# Fitting a helical minibinder to the loops of a beta flower domain

A protein surface made mostly of loops poses an awkward chemical problem. Its exposed backbone groups are already hydrogen-bonded to water, and its greasy side chains lie among charged ones. A binder has to cover the grease while repaying the polar groups for the water they lose. Our example was a 4-fold beta flower domain-containing protein, paired with a 91-residue minibinder. Nobody measured binding here: the structures and outcomes all came from a structure prediction model.

The target sequence: MSFTFYSKIGSPIAYTEDACHIFLFTGKPVAYIDEDSIYNYNGKHLGFFEDGWIEDHDGFYLFFTKTATGGPDRAIQDIGPVKSEKSKIPDKNTKEPKPKKTENKETWSDLKWQQFFV

The starting binder: QLEELLDDLAQLPEEFEYALAIDLRLLAKLRRRAARGEVGTGVAAAKAARGESPTLDDFGSDAEMINYIENRVRRKSRKRERLIRRIRRAQ

Structure prediction before any mutation:
């Protein structure tokens, strides 16, 4: 199933086509979804994915999907650039221990997408 | 209202640069090849009408892809101009 992750201002930043591997529109694989968690390929825990929202570790929202429920008002979704050719998905390194999930704050994160997808 | 617009404007250069760099890189590649006229398929336009981003395979020709990307860049430039004007009016 293919869906897009939109920023606070409705810009498409990243997408998935298998509900697992997350790509930038440049074709770079940057993260993957494992249950309610998002990891990069170095095994760093980046945040959570729940109810159509990507959250940071403090419970603030960075991105929404088309099926997102609840949360702050969402901007009109823009159409992203033509998807570039995908790069090879790296091997997954050992995941760090999953942190405890913080209470959802139901508001936007101050992190920028470049700070999130490390 | 103004605080929200300033937050949007703070994010706009980075997200604009991200999308624009992808658009312009592809345009440059296509313009280097663009002597070839071919018929369009319309698949990319249909996807865009549904709010989906096309892939490279959704275009039947370089000419179709160039037209799509040029129109897209033009629309984003107009969106940016409108946001700047709204911020000026709110000040």
């Amino acid at each position: 199933m293919s869906f897009t992750f939109y920023s606070k201002i409705g810009s498409p930043i990243a997408y998935t086509e298998d509900a697992c591997h997350i790509f930038l529109f440049t074709g770079k694989p940057v993260a993957y979804i494992d249950e309610d968690s998002i990891y990069n390929y170095n095994g760093k825990h980046l945040g959570f994915f729940e109810d159509g929202w990507i959250e940071d570790h403090d419970g603030f929202y960075l991105f929404f999907t088309k099926t997102a429920t609840g949360g702050p008002d969402r901007a009109i979704q823009d159409i992203g650039p033509v998807k570039s050719e995908k790069s090879k998905i790296p091997d997954k390194n050992t995941k760090e221990p999953k942190p405890k999930k913080t209470e959802n704050k139901e508001t936007w994160s101050d992190l920028k997408w470049q700070q999130f997808f490390v | 209202q103004l605080e929200e617009l300033l937050d949007d404007l703070a994010q706009l250069p980075e997200e604009f640069e991200y999308a624009l760099a992808i658009d312009l890189r592809l345009l440059a590649k296509l313009r280097r090849r663009a002597a070839r006229g071919e018929v369009g398929t319309g698949v990319a336009a249909a996807k865009a009408a549904r709010g989906e981003s096309p892939t490279l395979d959704d275009f039947g020709s370089d000419a179709e892809m160039i037209n799509y990307i040029e129109n897209r860049v033009r629309r984003k430039s107009r969106k940016r101009e409108r946001l700047i004007r709204r911020i000026r009016r709110a000040q």

At the outset, the binder's first helix lay across target I9, I13, F25 and P81. A binder loop and the third helix met the target's stretch from D78 to K83. Each trial made several changes to the parent, the best design up to that point. Target residues are labelled as such throughout; all others belong to the binder.

## Trial 1

A10→N/S53→M/K79→R ranked worse than the starting design. In the loop, S53 had hydrogen-bonded to the backbone of target G80. Methionine gave up that bond while reaching farther, to target Y6, P12 and I79. R79 kept the salt bridge to target D78 and added a bond to the target I9 backbone, and position 10 made no steady contact either way. Perhaps the extra packing did not repay the loss of serine's bond.

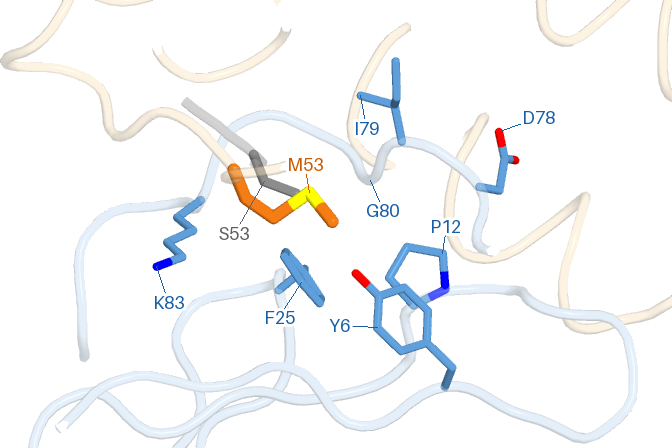
S53→M near target Y6, P12, F25, I79 and G80, with the old side chain gray, the new one orange and target residues blue. The close-ups each come from a single predicted structure, whose polar contacts are dashed; the text counts only contacts that most of the models share.

## Trial 2

The calculation strongly disfavored Y18→V/D23→F/E52→L, and could not place the binder reliably. Y18, on the first helix, had rested against target I13, F25 and W113 and bonded to the backbones of I13 and F25. Valine has neither that reach nor a hydroxyl, which made it a plausible culprit, since D23 and E52 had only grazed the target.

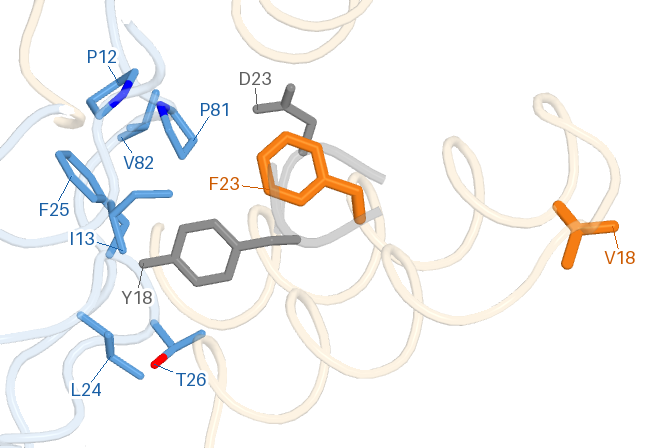
Y18→V/D23→F laid onto the parent's pose, near target I13, F25, P81 and V82.

## Trial 3

D8→T/Y18→F/P54→E ranked far worse, with no dependable binding geometry. Phenylalanine kept the ring at position 18 but removed its hydroxyl. We could not blame that alone: D8 had leaned on target I9, and replacing proline may have loosened the loop where P54 paired backbone to backbone with target K83.

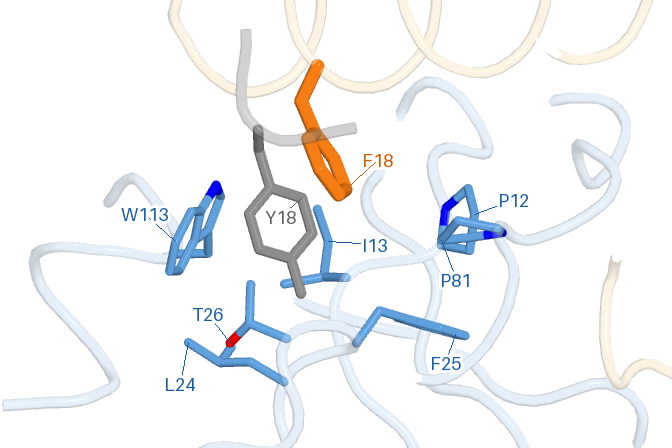
Y18→F among target I13, F25, T26 and W113.

## Trial 4

E15→Q/P54→E/K79→Y was strongly disfavored, and the binder's position became uncertain. E15 had hydrogen-bonded to target S7 and S11. Glutamine has the same length, but its neutral amide is generally a weaker acceptor than a carboxylate. Tyrosine at 79 also removed the charge that had paired with target D78, and the loop again lost its proline.

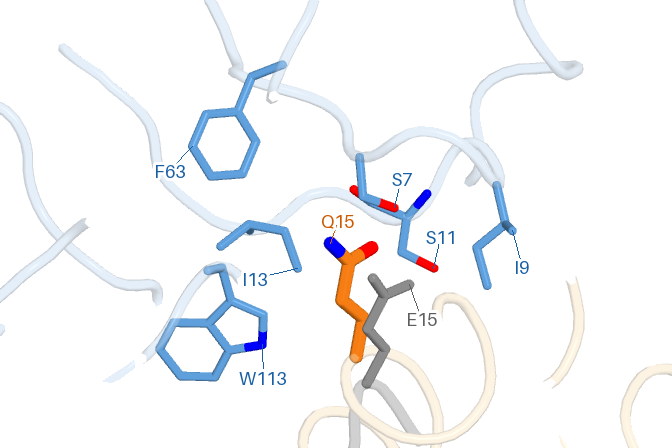
E15→Q laid onto the parent's pose, beside target S7, I9, S11 and I13.

## Trial 5

E14→I/I22→L/K76→E ranked far better and became the parent. Positions 14 and 76 lost their salt bridges to target K112 and D78, so those pairs were evidently dispensable. L22 stayed on target F25 and T26 but left target P81. D23 now covered that proline and bonded to the target V82 backbone, while M65 settled against the same valine.

Leucine's different branching may have allowed a closer fit there, though no change was tested alone. Y18, meanwhile, lost its backbone bonds and its packing on target I13.

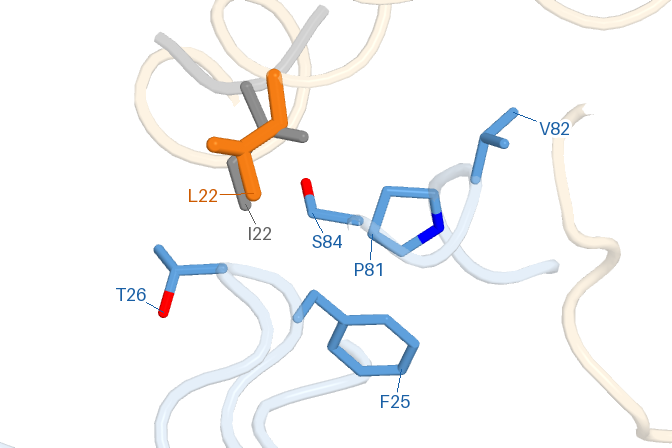
I22→L beside target F25, T26, P81 and V82.

## Trial 6

Against this new parent, D8→Q/E15→I/D23→M ranked far worse. Q8 still touched target I9 but could not keep the salt bridge to target K8. Neither I15 nor M23 held a steady contact, and the binder shifted, pulling Y18, A19 and L22 off target W113, P81 and F25. The carboxylates at 15 and 23 had probably helped hold the helix in register through hydrogen bonds that greasy side chains cannot make.

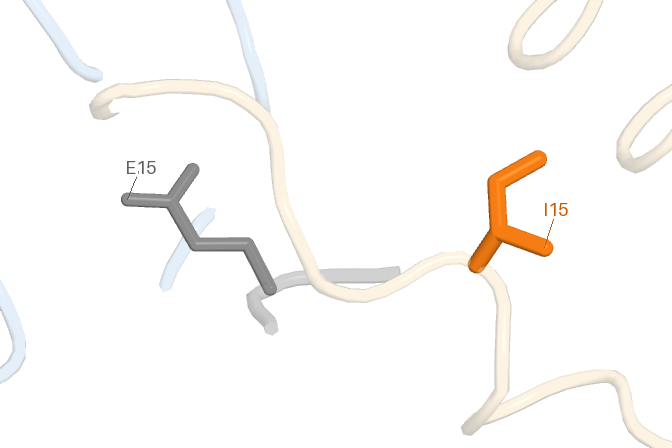
E15→I with the parent laid onto the new pose, and no target residue close enough to be drawn.

## Trial 7

D23→N/G51→N/Y68→W was heavily disfavored by the calculation. The binder moved, and N23 lost aspartate's hold on target P81 and V82. On the third helix, Y68 had covered target I79 and V82 and bonded to the target G80 backbone; tryptophan ended up on target I76 instead. Its larger ring may not have fitted the original spot. Position 51 went from a glancing contact to no steady one.

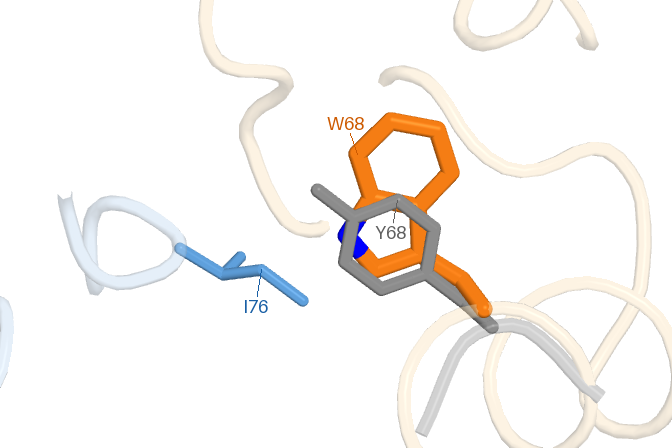
Y68→W beside target I76, with the parent laid onto the new pose.

## Trial 8

Y18→H/G51→T/K79→T ranked far worse and yielded no trustworthy pose. Histidine offered a smaller, more polar ring where Y18 had packed against target T26 and W113. Threonine at 79 had neither the length nor the charge with which lysine had reached target D78 and the target I9 backbone. Losing glycine could also have strained the loop.

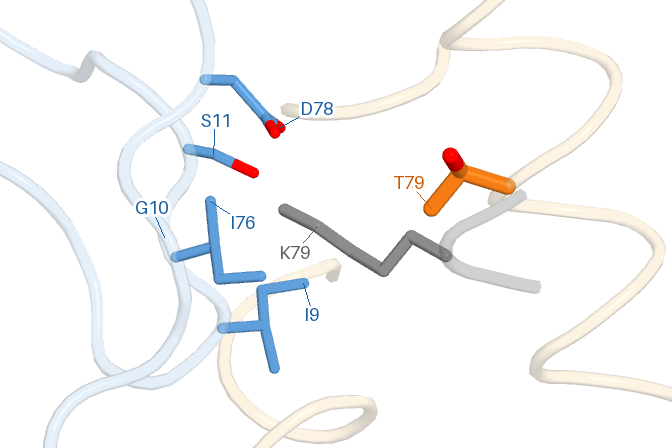
K79→T laid onto the parent's pose, near target I9, G10 and D78.

## Trial 9

The calculation came down strongly against L22→Y/R50→E/T55→W and found no convincing placement. L22 had fitted against target F25 and T26, and T55 against target K83, so bulky rings could have crowded either spot. The charge reversal at 50, on the second helix, affected a residue that only brushed target K66.

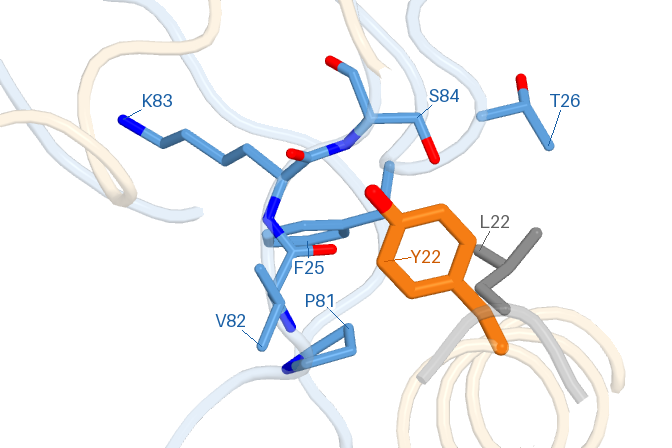
L22→Y laid onto the parent's pose, near target F25, T26 and P81.

## Trial 10

L22→Y/P54→W/N71→L also ranked far worse, again without a reliable pose. Seeing tyrosine at 22 fare poorly in different company strengthened the suspicion that it was too large for the space beside target F25. Still, the proline that paired with target K83 was gone as well. N71 had hardly reached target I79.

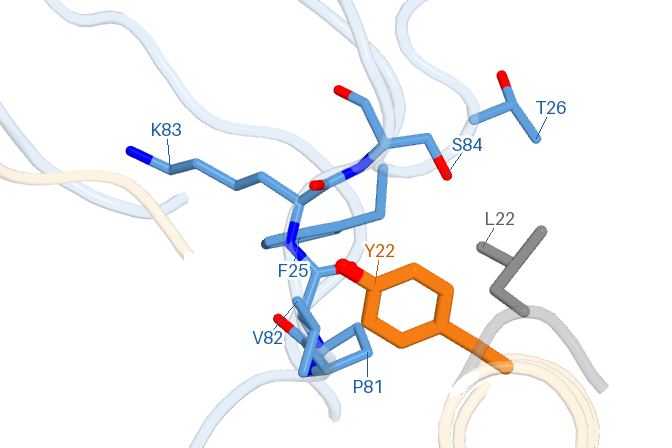
L22→Y laid onto the parent's pose, with target F25, T26, V82 and K83.

## Trial 11

L12→F/Y68→I/K79→S was strongly disfavored, leaving the complex poorly defined. Phenylalanine added bulk where L12 had met target I9. Isoleucine replaced the flat ring over target I79 and V82 with a short, branched group, and serine gave up the charge facing target D78. Any of these could have contributed.

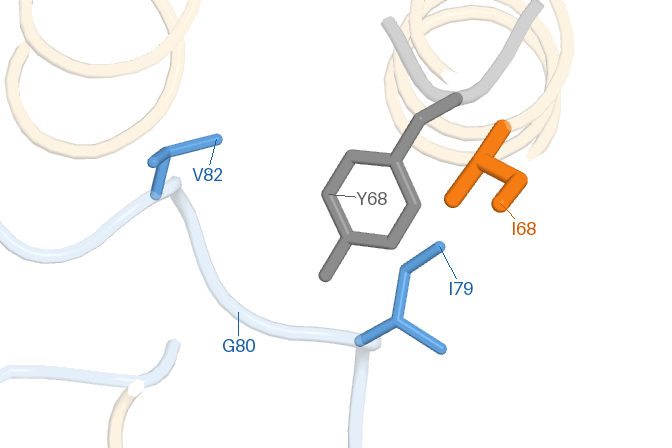
Y68→I laid onto the parent's pose, near target I79, G80 and V82.

## Trial 12

Y18→T/P54→L/T55→F ranked far worse. The altered loop positions looked serviceable: L54 kept the backbone bond to target K83 and added packing on target V82, while F55 still lay against that lysine. But neighboring S53 came off target F25 and G80, and T18 scarcely reached target W113. The missing ring and a rearranged loop were both reasonable suspects.

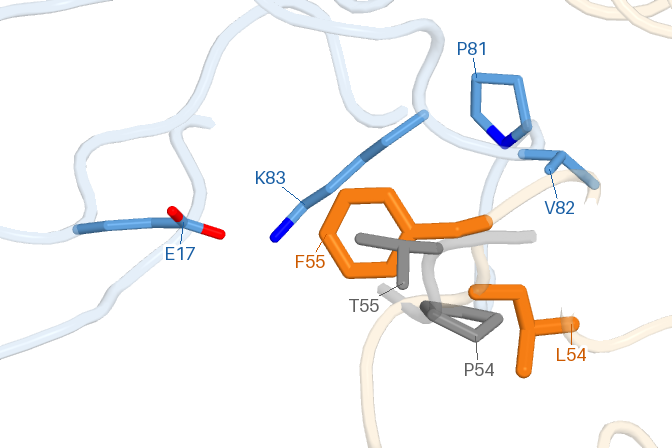
P54→L/T55→F beside target P81, V82 and K83.

## Trial 13

With D23→N/F59→W/K79→E, the design ranked far worse. The binder slid, leaving N23 without the bond to target V82 and moving the loop's ring at 59 from that valine to target I79. E79 made no steady contact, as we might expect of an acid placed opposite target D78. The new position also brought D7 near the like charge of target D110.

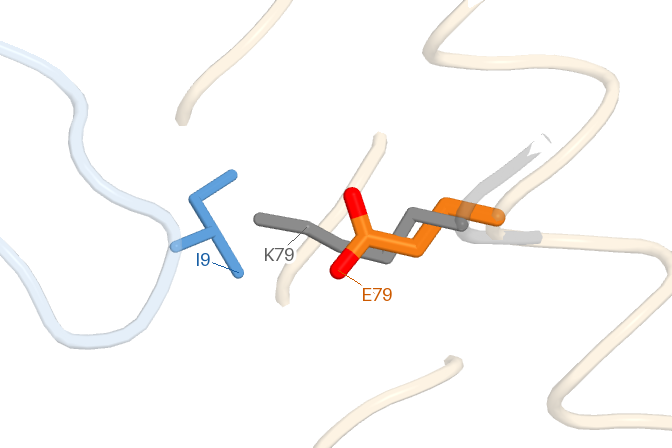
K79→E with target I9, the parent laid onto the new pose.

## Trial 14

E15→S/Y18→E/F59→Y was heavily disfavored. Y59 still rested on target V82, but neither S15 nor E18 kept a steady contact. Serine was probably too short to reach target S7 and S11, and glutamate was a poor chemical match for the ring of target W113. A new salt bridge from D7 to target K112 did not rescue the design.

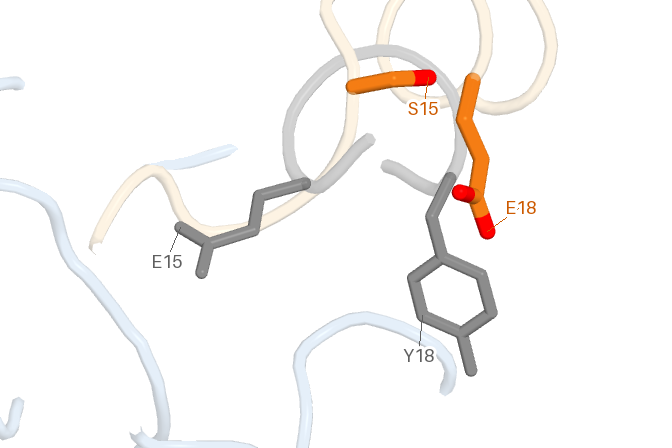
E15→S/Y18→E with the parent laid onto the new pose, and no target residue near enough to be drawn.

## Trial 15

Y18→I/S53→Q/L56→F ranked worse. I18 retained packing on target W113 but lost target T26, suggesting that a sizeable greasy side chain could do part of tyrosine's job. Q53 exchanged serine's backbone bond, made to target P81 in this parent, for one to target T4. Position 56 stayed peripheral, while M65 left target V82 and R72 lost its bond to the target I79 backbone.

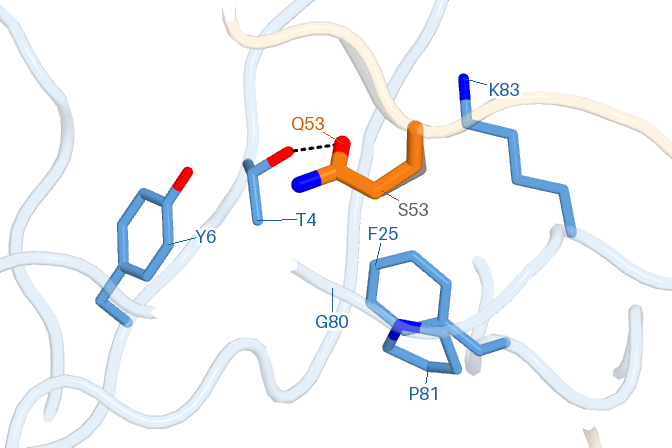
S53→Q among target T4, Y6, F25, G80 and K83.

## Trial 16

E15→D/A19→W/R72→Q ranked about level with the parent and was not carried forward. The shorter D15 held target S11 but lost target S7, I9 and I13. W19 extended alanine's contact with target P81 to target P12, I13 and F25, and bonded to the P12 backbone. Q72 packed less widely than arginine but bonded to the backbones of target I79 and G80. Gains and losses may simply have cancelled.

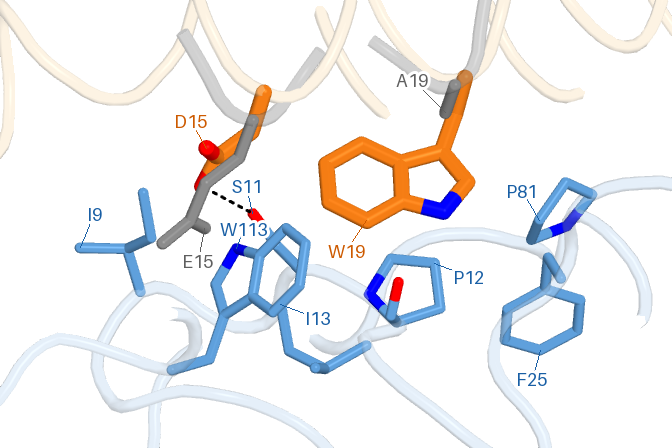
E15→D/A19→W near target S11, P12, I13, F25 and P81.

## Trial 17

The calculation favored A10→E/Y68→F/S77→Q, which became the parent. F68 kept the packing on target I79 and V82 without tyrosine's bond to target G80, suggesting that the ring was the useful part. R72 now bonded to that glycine's backbone, and Y18 regained its packing and backbone bond at target I13. Positions 10 and 77 had no steady target contact before or after, so any effect of theirs was probably indirect.

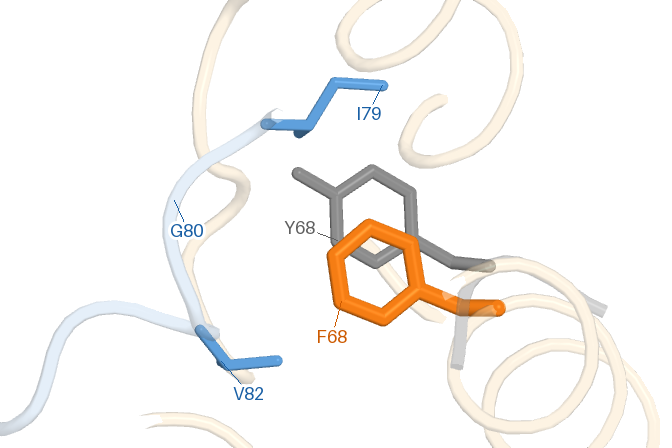
Y68→F beside target I79, G80 and V82.

## Trial 18

A19→I/E52→N/R72→T ranked worse than that parent. I19 added target P12 to its contact with target P81, though Y18 slipped off target F25, and position 52 remained marginal. The clearest loss was at 72. Arginine had paired with target D78 and bonded to the backbones of target I79 and G80, whereas threonine, presumably too short, held nothing steadily.

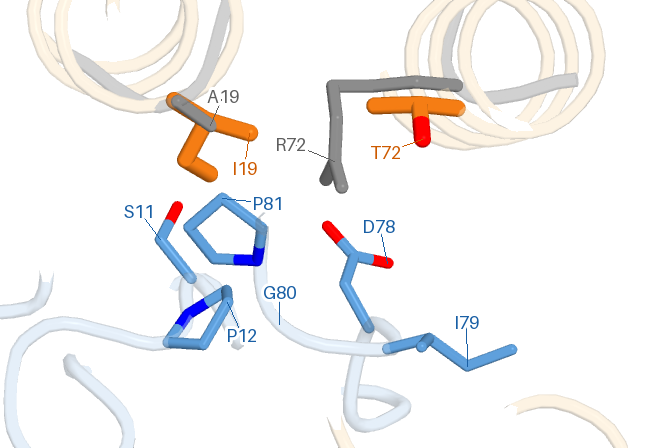
A19→I/R72→T near target P12, D78, I79, G80 and P81.

## Trial 19

E4→W/R72→K/K79→M was strongly disfavored. K72 kept the bond to target I79 but lost target G80 and D78. M79 touched target Q77 but could not replace lysine's bond to the target I9 backbone, and W4 found no steady partner. Along the first helix, D8 left target K8 and I9, and E15 lost target S11. Lysine at 79 may have helped tether that end of the site.

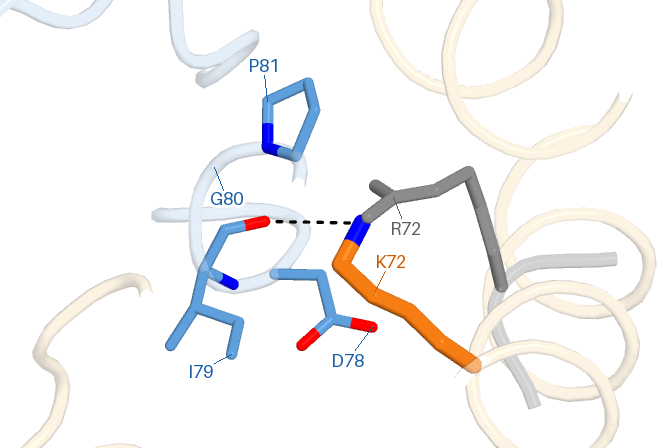
R72→K beside target D78, I79, G80 and P81.

## What the predictions favored

The design from trial 17 was the best overall. It carried A10→E/E14→I/I22→L/Y68→F/K76→E/S77→Q and ranked far better than the start, with a confidently predicted interface.

The final binder: QLEELLDDLEQLPIEFEYALALDLRLLAKLRRRAARGEVGTGVAAAKAARGESPTLDDFGSDAEMINFIENRVRREQRKRERLIRRIRRAQ

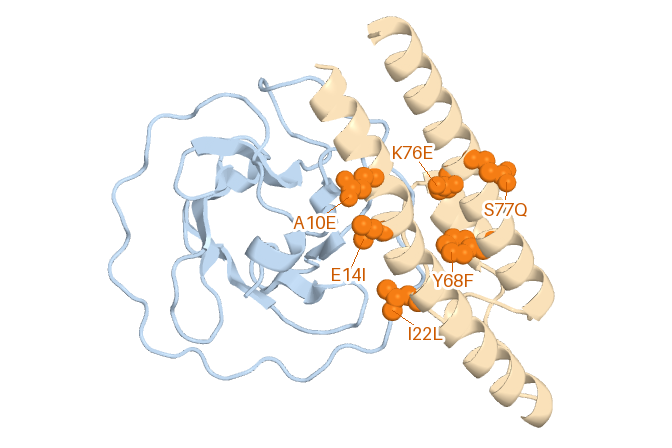
The whole final complex, with the target pale blue, the binder pale orange and side chains that differ from the start as orange spheres.

Because changes always came in groups, these preferences were inferences. On the first helix, the predictions favored tyrosine at 18 against target I13, F25 and W113, and leucine at 22 against target F25, T26 and P81. They favored acids at 15, for target S7 and S11, and at 23, for the target V82 backbone. Position 19 appeared to have room for a large ring.

In the loop, the preference was for a small hydrogen-bonding S53 and for P54, paired with the target K83 backbone. Target V82 was best covered by the greasy cluster of L26, F59, M65 and F68. On the third helix, the calculation favored long hydrogen-bond donors: R72 for target D78 and the backbone just beyond it, where glutamine could partly stand in, and K79 for the target I9 backbone. R75 also paired with target D78.

The combinations to avoid were those that replaced Y18, put tyrosine at 22, removed the acid at 15 or 23, gave up the proline at 54, or took the positive charge from 79. Extra bulk was no guarantee of a better rank. The predictions favored well-fitted hydrophobic side chains, flanked by polar ones that could reach the target's exposed backbone.